Mutating a nanobody against a Planctomycetota dihydrofolate reductase

The target is dihydrofolate reductase from a Planctomycetota bacterium, an enzyme that reduces dihydrofolate to tetrahydrofolate. The site spans several strands, their neighbouring loops and a little helix. The binder is a 118-residue nanobody. All structures and binding effects here are computed and would need experimental confirmation.

Target sequence: MDFSIIVAMDEKGGIGKDGGLPWKLSKDMKHFRETTIGEGNNTVIMGRKTWDSIPDKFRPLPNRKNIVLSRQENLILPKNTQLAHSLNQALEQTRHNGEVFVIGGGAIYQEALNHPACKTVYLTAVHASFDCDTFFLPDESKWTLVSDSPIQEENNLHFSFCVYRA

Starting nanobody: QVQLVESGGGLVQPGGSLRLSCVDSRSIKGIISWNWYRQAPGKERELVAALLSSGRTEYADSVKGRFTISRDNAKNTVYLQMRDLKPEDTAVYYCNLFLFLSRSGGPWGQGTQVTVSS

In silico complex, binder last:
Amino acid sequence: MDFSIIVAMDEKGGIGKDGGLPWKLSKDMKHFRETTIGEGNNTVIMGRKTWDSIPDKFRPLPNRKNIVLSRQENLILPKNTQLAHSLNQALEQTRHNGEVFVIGGGAIYQEALNHPACKTVYLTAVHASFDCDTFFLPDESKWTLVSDSPIQEENNLHFSFCVYRA
Amino acid sequence: QVQLVESGGGLVQPGGSLRLSCVDSRSIKGIISWNWYRQAPGKERELVAALLSSGRTEYADSVKGRFTISRDNAKNTVYLQMRDLKPEDTAVYYCNLFLFLSRSGGPWGQGTQVTVSS
Repeated sequence: MDFSIIVAMDEKGGIGKDGGLPWKLSKDMKHFRETTIGEGNNTVIMGRKTWDSIPDKFRPLPNRKNIVLSRQENLILPKNTQLAHSLNQALEQTRHNGEVFVIGGGAIYQEALNHPACKTVYLTAVHASFDCDTFFLPDESKWTLVSDSPIQEENNLHFSFCVYRA
Repeated sequence: QVQLVESGGGLVQPGGSLRLSCVDSRSIKGIISWNWYRQAPGKERELVAALLSSGRTEYADSVKGRFTISRDNAKNTVYLQMRDLKPEDTAVYYCNLFLFLSRSGGPWGQGTQVTVSS
């Protein structure tokens, strides 16, 4: 039951500040949506804080099975959203014919990076430095670059899309 | 800790050329891109050129056609060849590595001054 991480990070490995992104990149949001939706049978796994950060009208994320990680037994979730108490429990709930993406936040990303079933990282590399408080910390010895995109530019920021495989 | 050392700056007349070098004292893995930035007095640091690990290159519009980024893997050295230099190219030039590695971002060099004046 292999799964992927999808993440955007700055030059310091920063992925967030105060529960949000320090950048606003519509091209990255489109990339995220298209990658995680794929053919429509995919699952996204996220921590409670990431779930809470999505505005109510946009959650659950459409056209994807949403799984929220929380130790809270009585968490109230919409009908099309499932609760799991661990990453392994979430993986047992996924569809065998779809792709699975861990979409944050920071603690869940670190758990995912250490998981033997984590095989792919979809990375947006943002060529700038921000004052982030949350970081993505891969062990580069496990990961090989498979592809990258040309550098994009939006809002005076440069970024590229990279794919790494274990 | 990785250290980056820039060299090759100096004083040059308009229309002249310089070749900047950036040497990595240790071999580094997990590089997303090698970058050259510059910072003129009173201005923000700006990306001038990037060499992605795939071999793709990108340049700021202000230097396209005049600057070329390249790398010599055997020497662990990244170059910025600057041609047809203009007074507006005057700045401190920095090299930087963007790493797919946790911790502190990629290392930055100390910078090398380029001054273009008659």

Numbering is sequential along each chain, with no antibody scheme. Initially, the binder's CDR2 lies along target residues Asp148 to Ile151, while CDR3 reaches the surfaces around Glu11, Ala125 and Pro138. Every mutation is in the binder, and each mutant is compared with the working design, the best so far.

1. With S104Y, predicted association with the target seems to hold. Ser104 in CDR3 only grazes the target's Lys12, and tyrosine finds no lasting partner. Small contact gains in CDR2 bring no clear benefit, so the working design keeps serine.

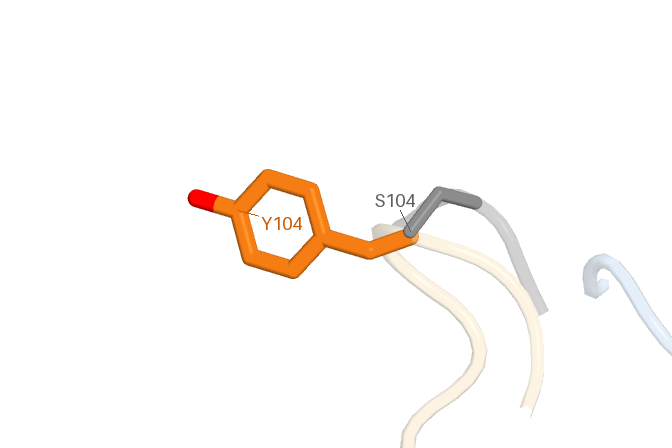
S104Y, with no target residue near enough to draw; close-ups show the old side chain in gray, the new one in orange and target residues in blue. Each close-up shows one of several predicted models, with close polar atoms joined by dashes; a bond that most other predictions lack is treated as absent in the text.

2. In the F98R mutant, the modelled interaction is strengthened. Phe98 in CDR3 rests against the target's Asp10, Glu11 and Ala125 to His127. Arginine retains much of that packing and hydrogen bonds to the backbone of Met9, Asp10 and Val126. These bonds may outweigh losses elsewhere, including the bond from framework Tyr37 to target Glu11. F98R is kept.

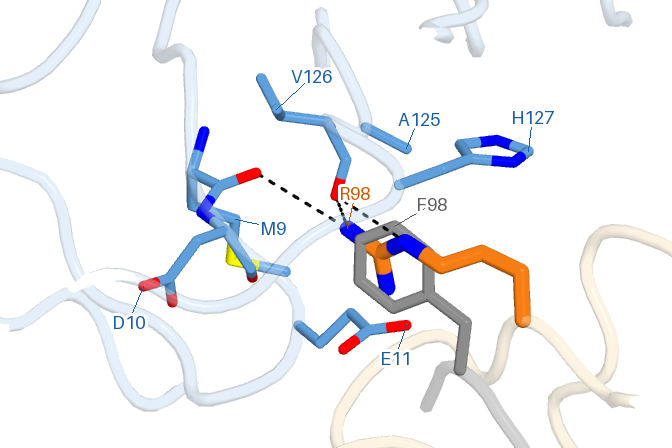
F98R beside target Met9 to Glu11 and Ala125 to His127.

3. The R103W mutant is predicted to perform far worse than the working design. Arg103 in CDR3 merely brushes the target's Lys12, yet tryptophan leaves the complex without a reliable placement. So faint a contact does not explain the loss, and arginine stays.

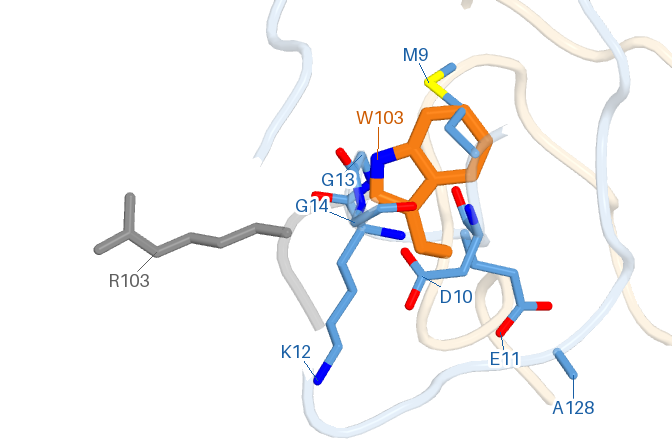
R103W laid onto the earlier design's pose, near target Met9 to Gly14 and Ala128.

4. The sequence containing L101S is expected to bind much more loosely. Leu101 in CDR3 leans on the target's Lys12 and Leu137, and with serine no dependable binding arrangement emerges. Lost hydrophobic contact might contribute in this background, but that is uncertain. The mutation is dropped.

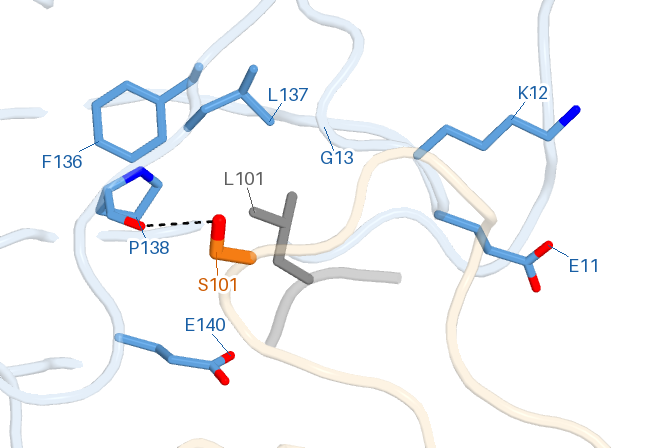
L101S near target Glu11 to Gly13, Phe136 to Pro138 and Glu140.

5. Once E58S is introduced, the predicted interaction strengthens. Glu58 in CDR2 sits against the target's Pro150, whereas serine touches Ile151 and hydrogen bonds to its backbone. Binder Ala50 also replaces Leu47 against Ile151. A neutral polar group may suit this partly hydrophobic stretch better than a carboxylate. E58S joins F98R in the working design.

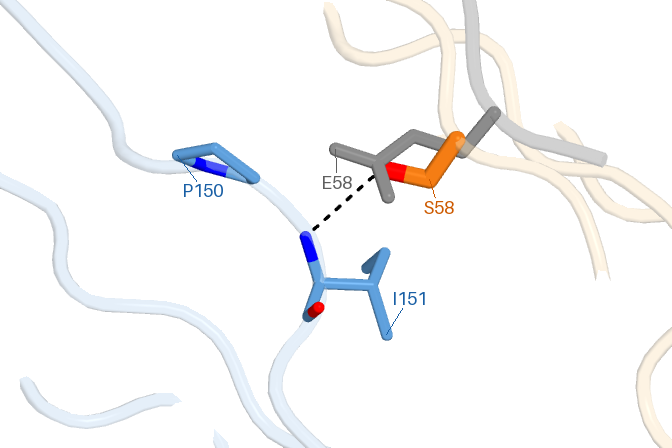
E58S beside target Pro150 and Ile151.

6. With R98K, computed association deteriorates sharply. Arg98 bonds to the backbone of target Met9, Asp10 and Val126, while the lysine mutant cannot be placed with confidence. Positive charge alone is evidently insufficient. Arginine and the original phenylalanine both end in a flat group, which may be what this surface prefers. Arg98 remains.

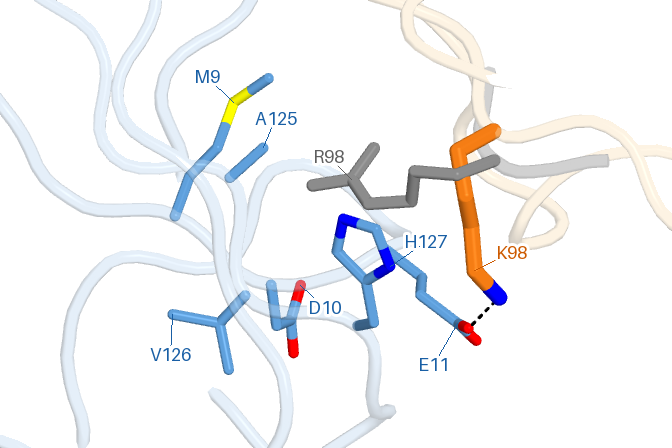
R98K among target Met9 to Glu11 and Ala125 to His127.

7. In the L101Y mutant, the predicted interaction is greatly weakened. Tyrosine preserves leucine's contacts with target Lys12 and Leu137 and adds Pro138, so the contacts do not account for the drop. The ring may simply be awkward to accommodate, and it is not kept.

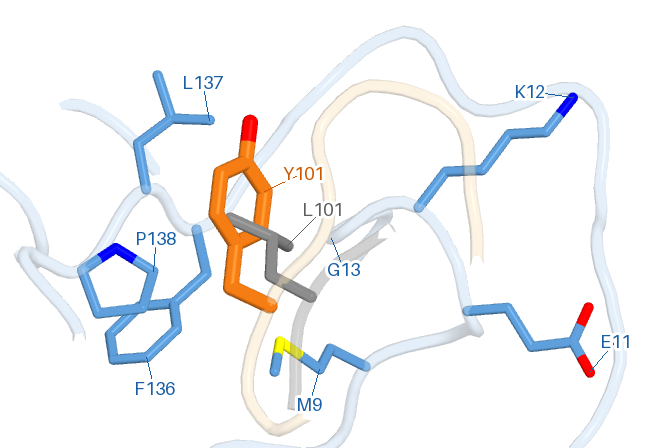
L101Y near target Met9, Glu11 to Gly13 and Phe136 to Pro138.

8. L101S, now tried with Ser58 present, is predicted to outperform the working design. Serine trades leucine's contacts with target Lys12 and Leu137 for packing and a backbone hydrogen bond at Pro138. Binder Phe100 reaches Trp143 and Arg103 settles against Phe135 and Leu137, though Ser102 loses its backbone bond to Glu11. A small residue may let CDR3 reseat. Only E58S separates this from mutant 4, and the contacts do not explain the reversal. L101S is carried forward.

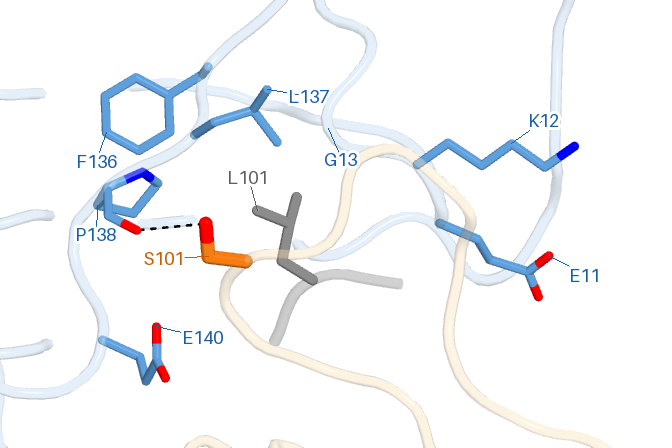
L101S with target Glu11 to Gly13, Phe136 to Pro138 and Glu140.

9. The sequence containing S54D is expected to bind far more loosely. Ser54 in CDR2 hydrogen bonds to the target's Asp148 through both backbone and side chain, and the mutant has no convincing pose. Aspartate would replace a hydroxyl donor with a negative charge facing another, a likely source of repulsion. Serine stays.

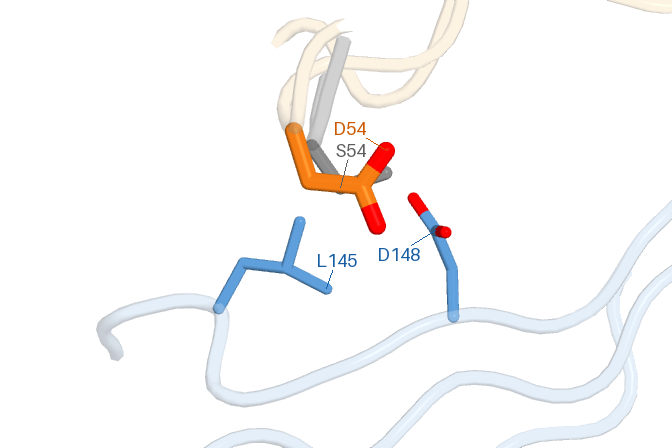
S54D laid onto the earlier design's pose, beside target Leu145 and Asp148.

10. Once S58R + S104Q + G106S is introduced, the modelled interaction weakens. Arg58 keeps the contact with target Ile151, bonds to its backbone and forms a salt bridge with Glu153. In CDR3, Gln104 has no steady partner, Ser106 meets target Glu11 and Arg103 loses target Phe135. No single mutation can be blamed, and none is kept despite the new salt bridge.

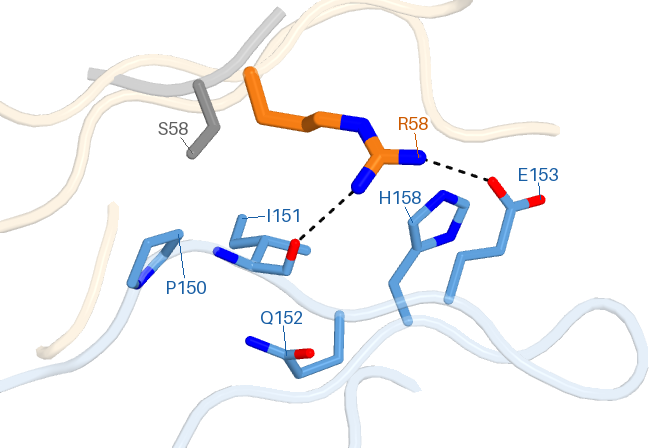
S58R near target Pro150 to Glu153 and His158.

11. With F100W, predicted association deteriorates markedly. Phe100 in CDR3 fills a largely hydrophobic pocket formed by target Leu123, Pro138, Glu140, Trp143 and Tyr164. Tryptophan touches all of these and Val121 too. The larger ring may strain the fit, although the contacts alone show no problem. Phenylalanine is retained.

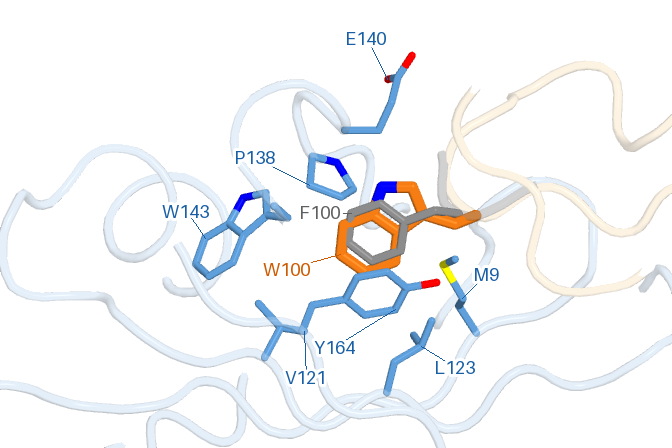
F100W among target Met9, Val121, Leu123, Pro138, Glu140, Trp143 and Tyr164.

12. When S104Y is tried in the updated background, the computed interaction is preserved. Serine and tyrosine both just skim the target's Lys12, suggesting that this position lies at the margin of the interface. The working design is unchanged.

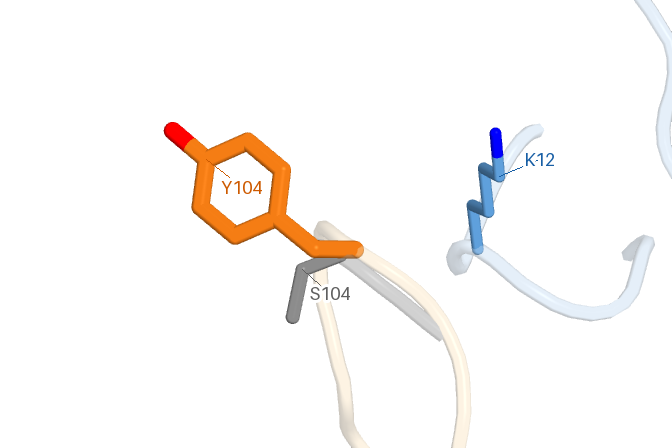
S104Y beside target Lys12.

13. The R103Y mutant is predicted to perform far below the working design. Arg103 now lies against target Phe135 and Leu137, whereas tyrosine makes only glancing contact with Glu11 and Glu140. Binder Ser101 also loses its hold on Pro138. With tryptophan having failed too, the loop may need arginine's flexibility or charge here, and it stays.

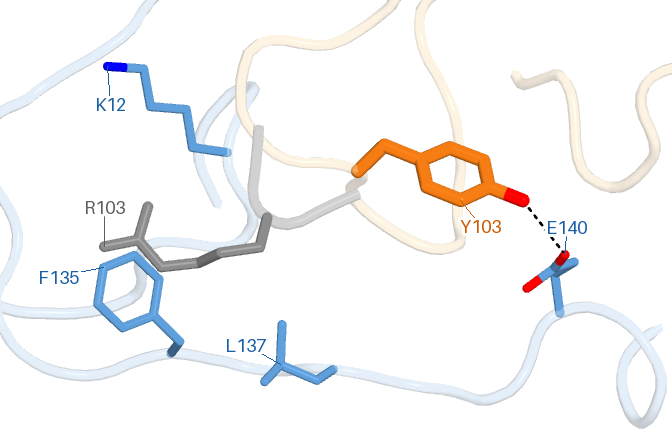
R103Y near target Lys12, Phe135, Leu137 and Glu140.

14. The sequence containing I28Y + S58Q + R98F is expected to bind more tightly. Position 28 in CDR1 has no lasting target contact before or after. Gln58 extends serine's packing from target Ile151 to Pro150 and bonds to the Ile151 backbone. Phe98 exchanges arginine's backbone bonds for its original broad packing. The gain cannot be assigned to any one mutation, so it does not overturn mutant 2. All are carried forward.

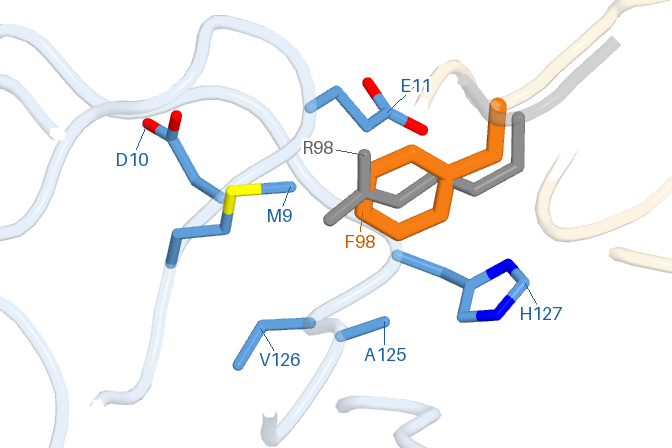
R98F among target Met9 to Glu11 and Ala125 to His127.

15. Once S101D is introduced, the predicted interaction weakens. Aspartate gives up serine's packing and backbone bond at target Pro138 and lies against Glu140, where like charges probably repel. Binder Gln58 and Arg103 also lose contacts, and regaining the bond from Tyr37 to target Glu11 does not compensate. Serine stays.

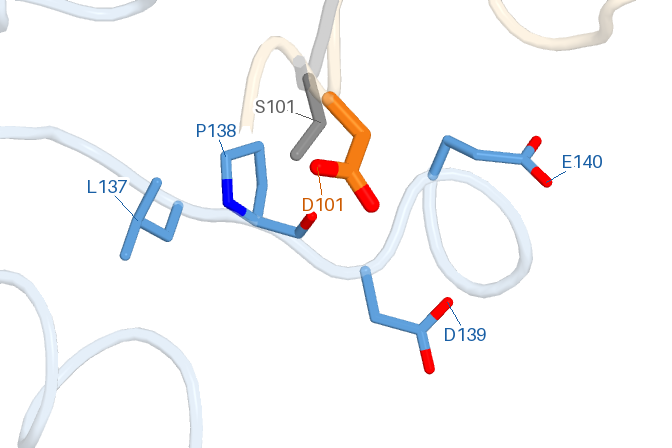
S101D beside target Leu137 to Glu140.

The best design overall is mutant 14, which amounts to I28Y + E58Q + L101S on the starting nanobody. It is predicted to bind far better than the start, with a confidently modelled interface.

Final nanobody: QVQLVESGGGLVQPGGSLRLSCVDSRSYKGIISWNWYRQAPGKERELVAALLSSGRTQYADSVKGRFTISRDNAKNTVYLQMRDLKPEDTAVYYCNLFLFSSRSGGPWGQGTQVTVSS

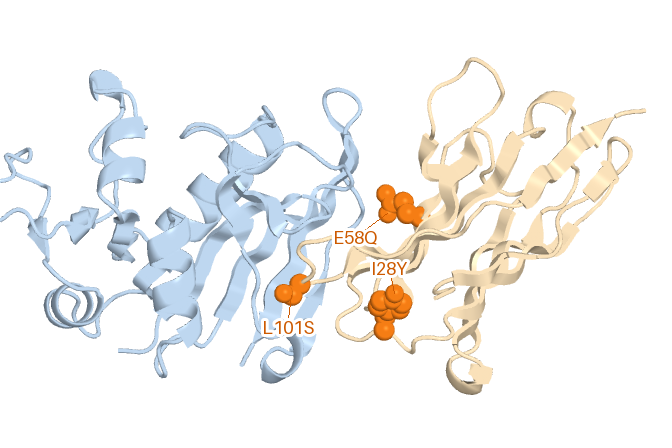
The final complex, with the target in pale blue, the binder in pale orange and side chains that differ from the start as orange spheres.

In CDR3, the predictions favor phenylalanine at 100 for the target's pocket around Leu123, Trp143 and Tyr164, and a flat-ended phenylalanine or arginine at 98 against Glu11, Ala125 and His127. They also favor arginine at 103 along Phe135 and Leu137, and serine at 101 bonding to the Pro138 backbone, though that serine fails in the Glu58 background.

In CDR2, they favor Ser54 as a hydrogen-bond partner for the target's Asp148, and neutral, polar serine or glutamine at 58 beside Ile151. Leu52 against Ile151 and the salt bridge from Arg56 to Asp148 also support the modelled interface, but neither position is varied. Position 104 appears to contribute little.

The predictions argue against aspartate at 54 or 101, where it faces target acids, lysine at 98, tryptophan at 100, and bulky aromatics at 101 or 103. Extra contacts alone do not reliably improve predicted binding to this target.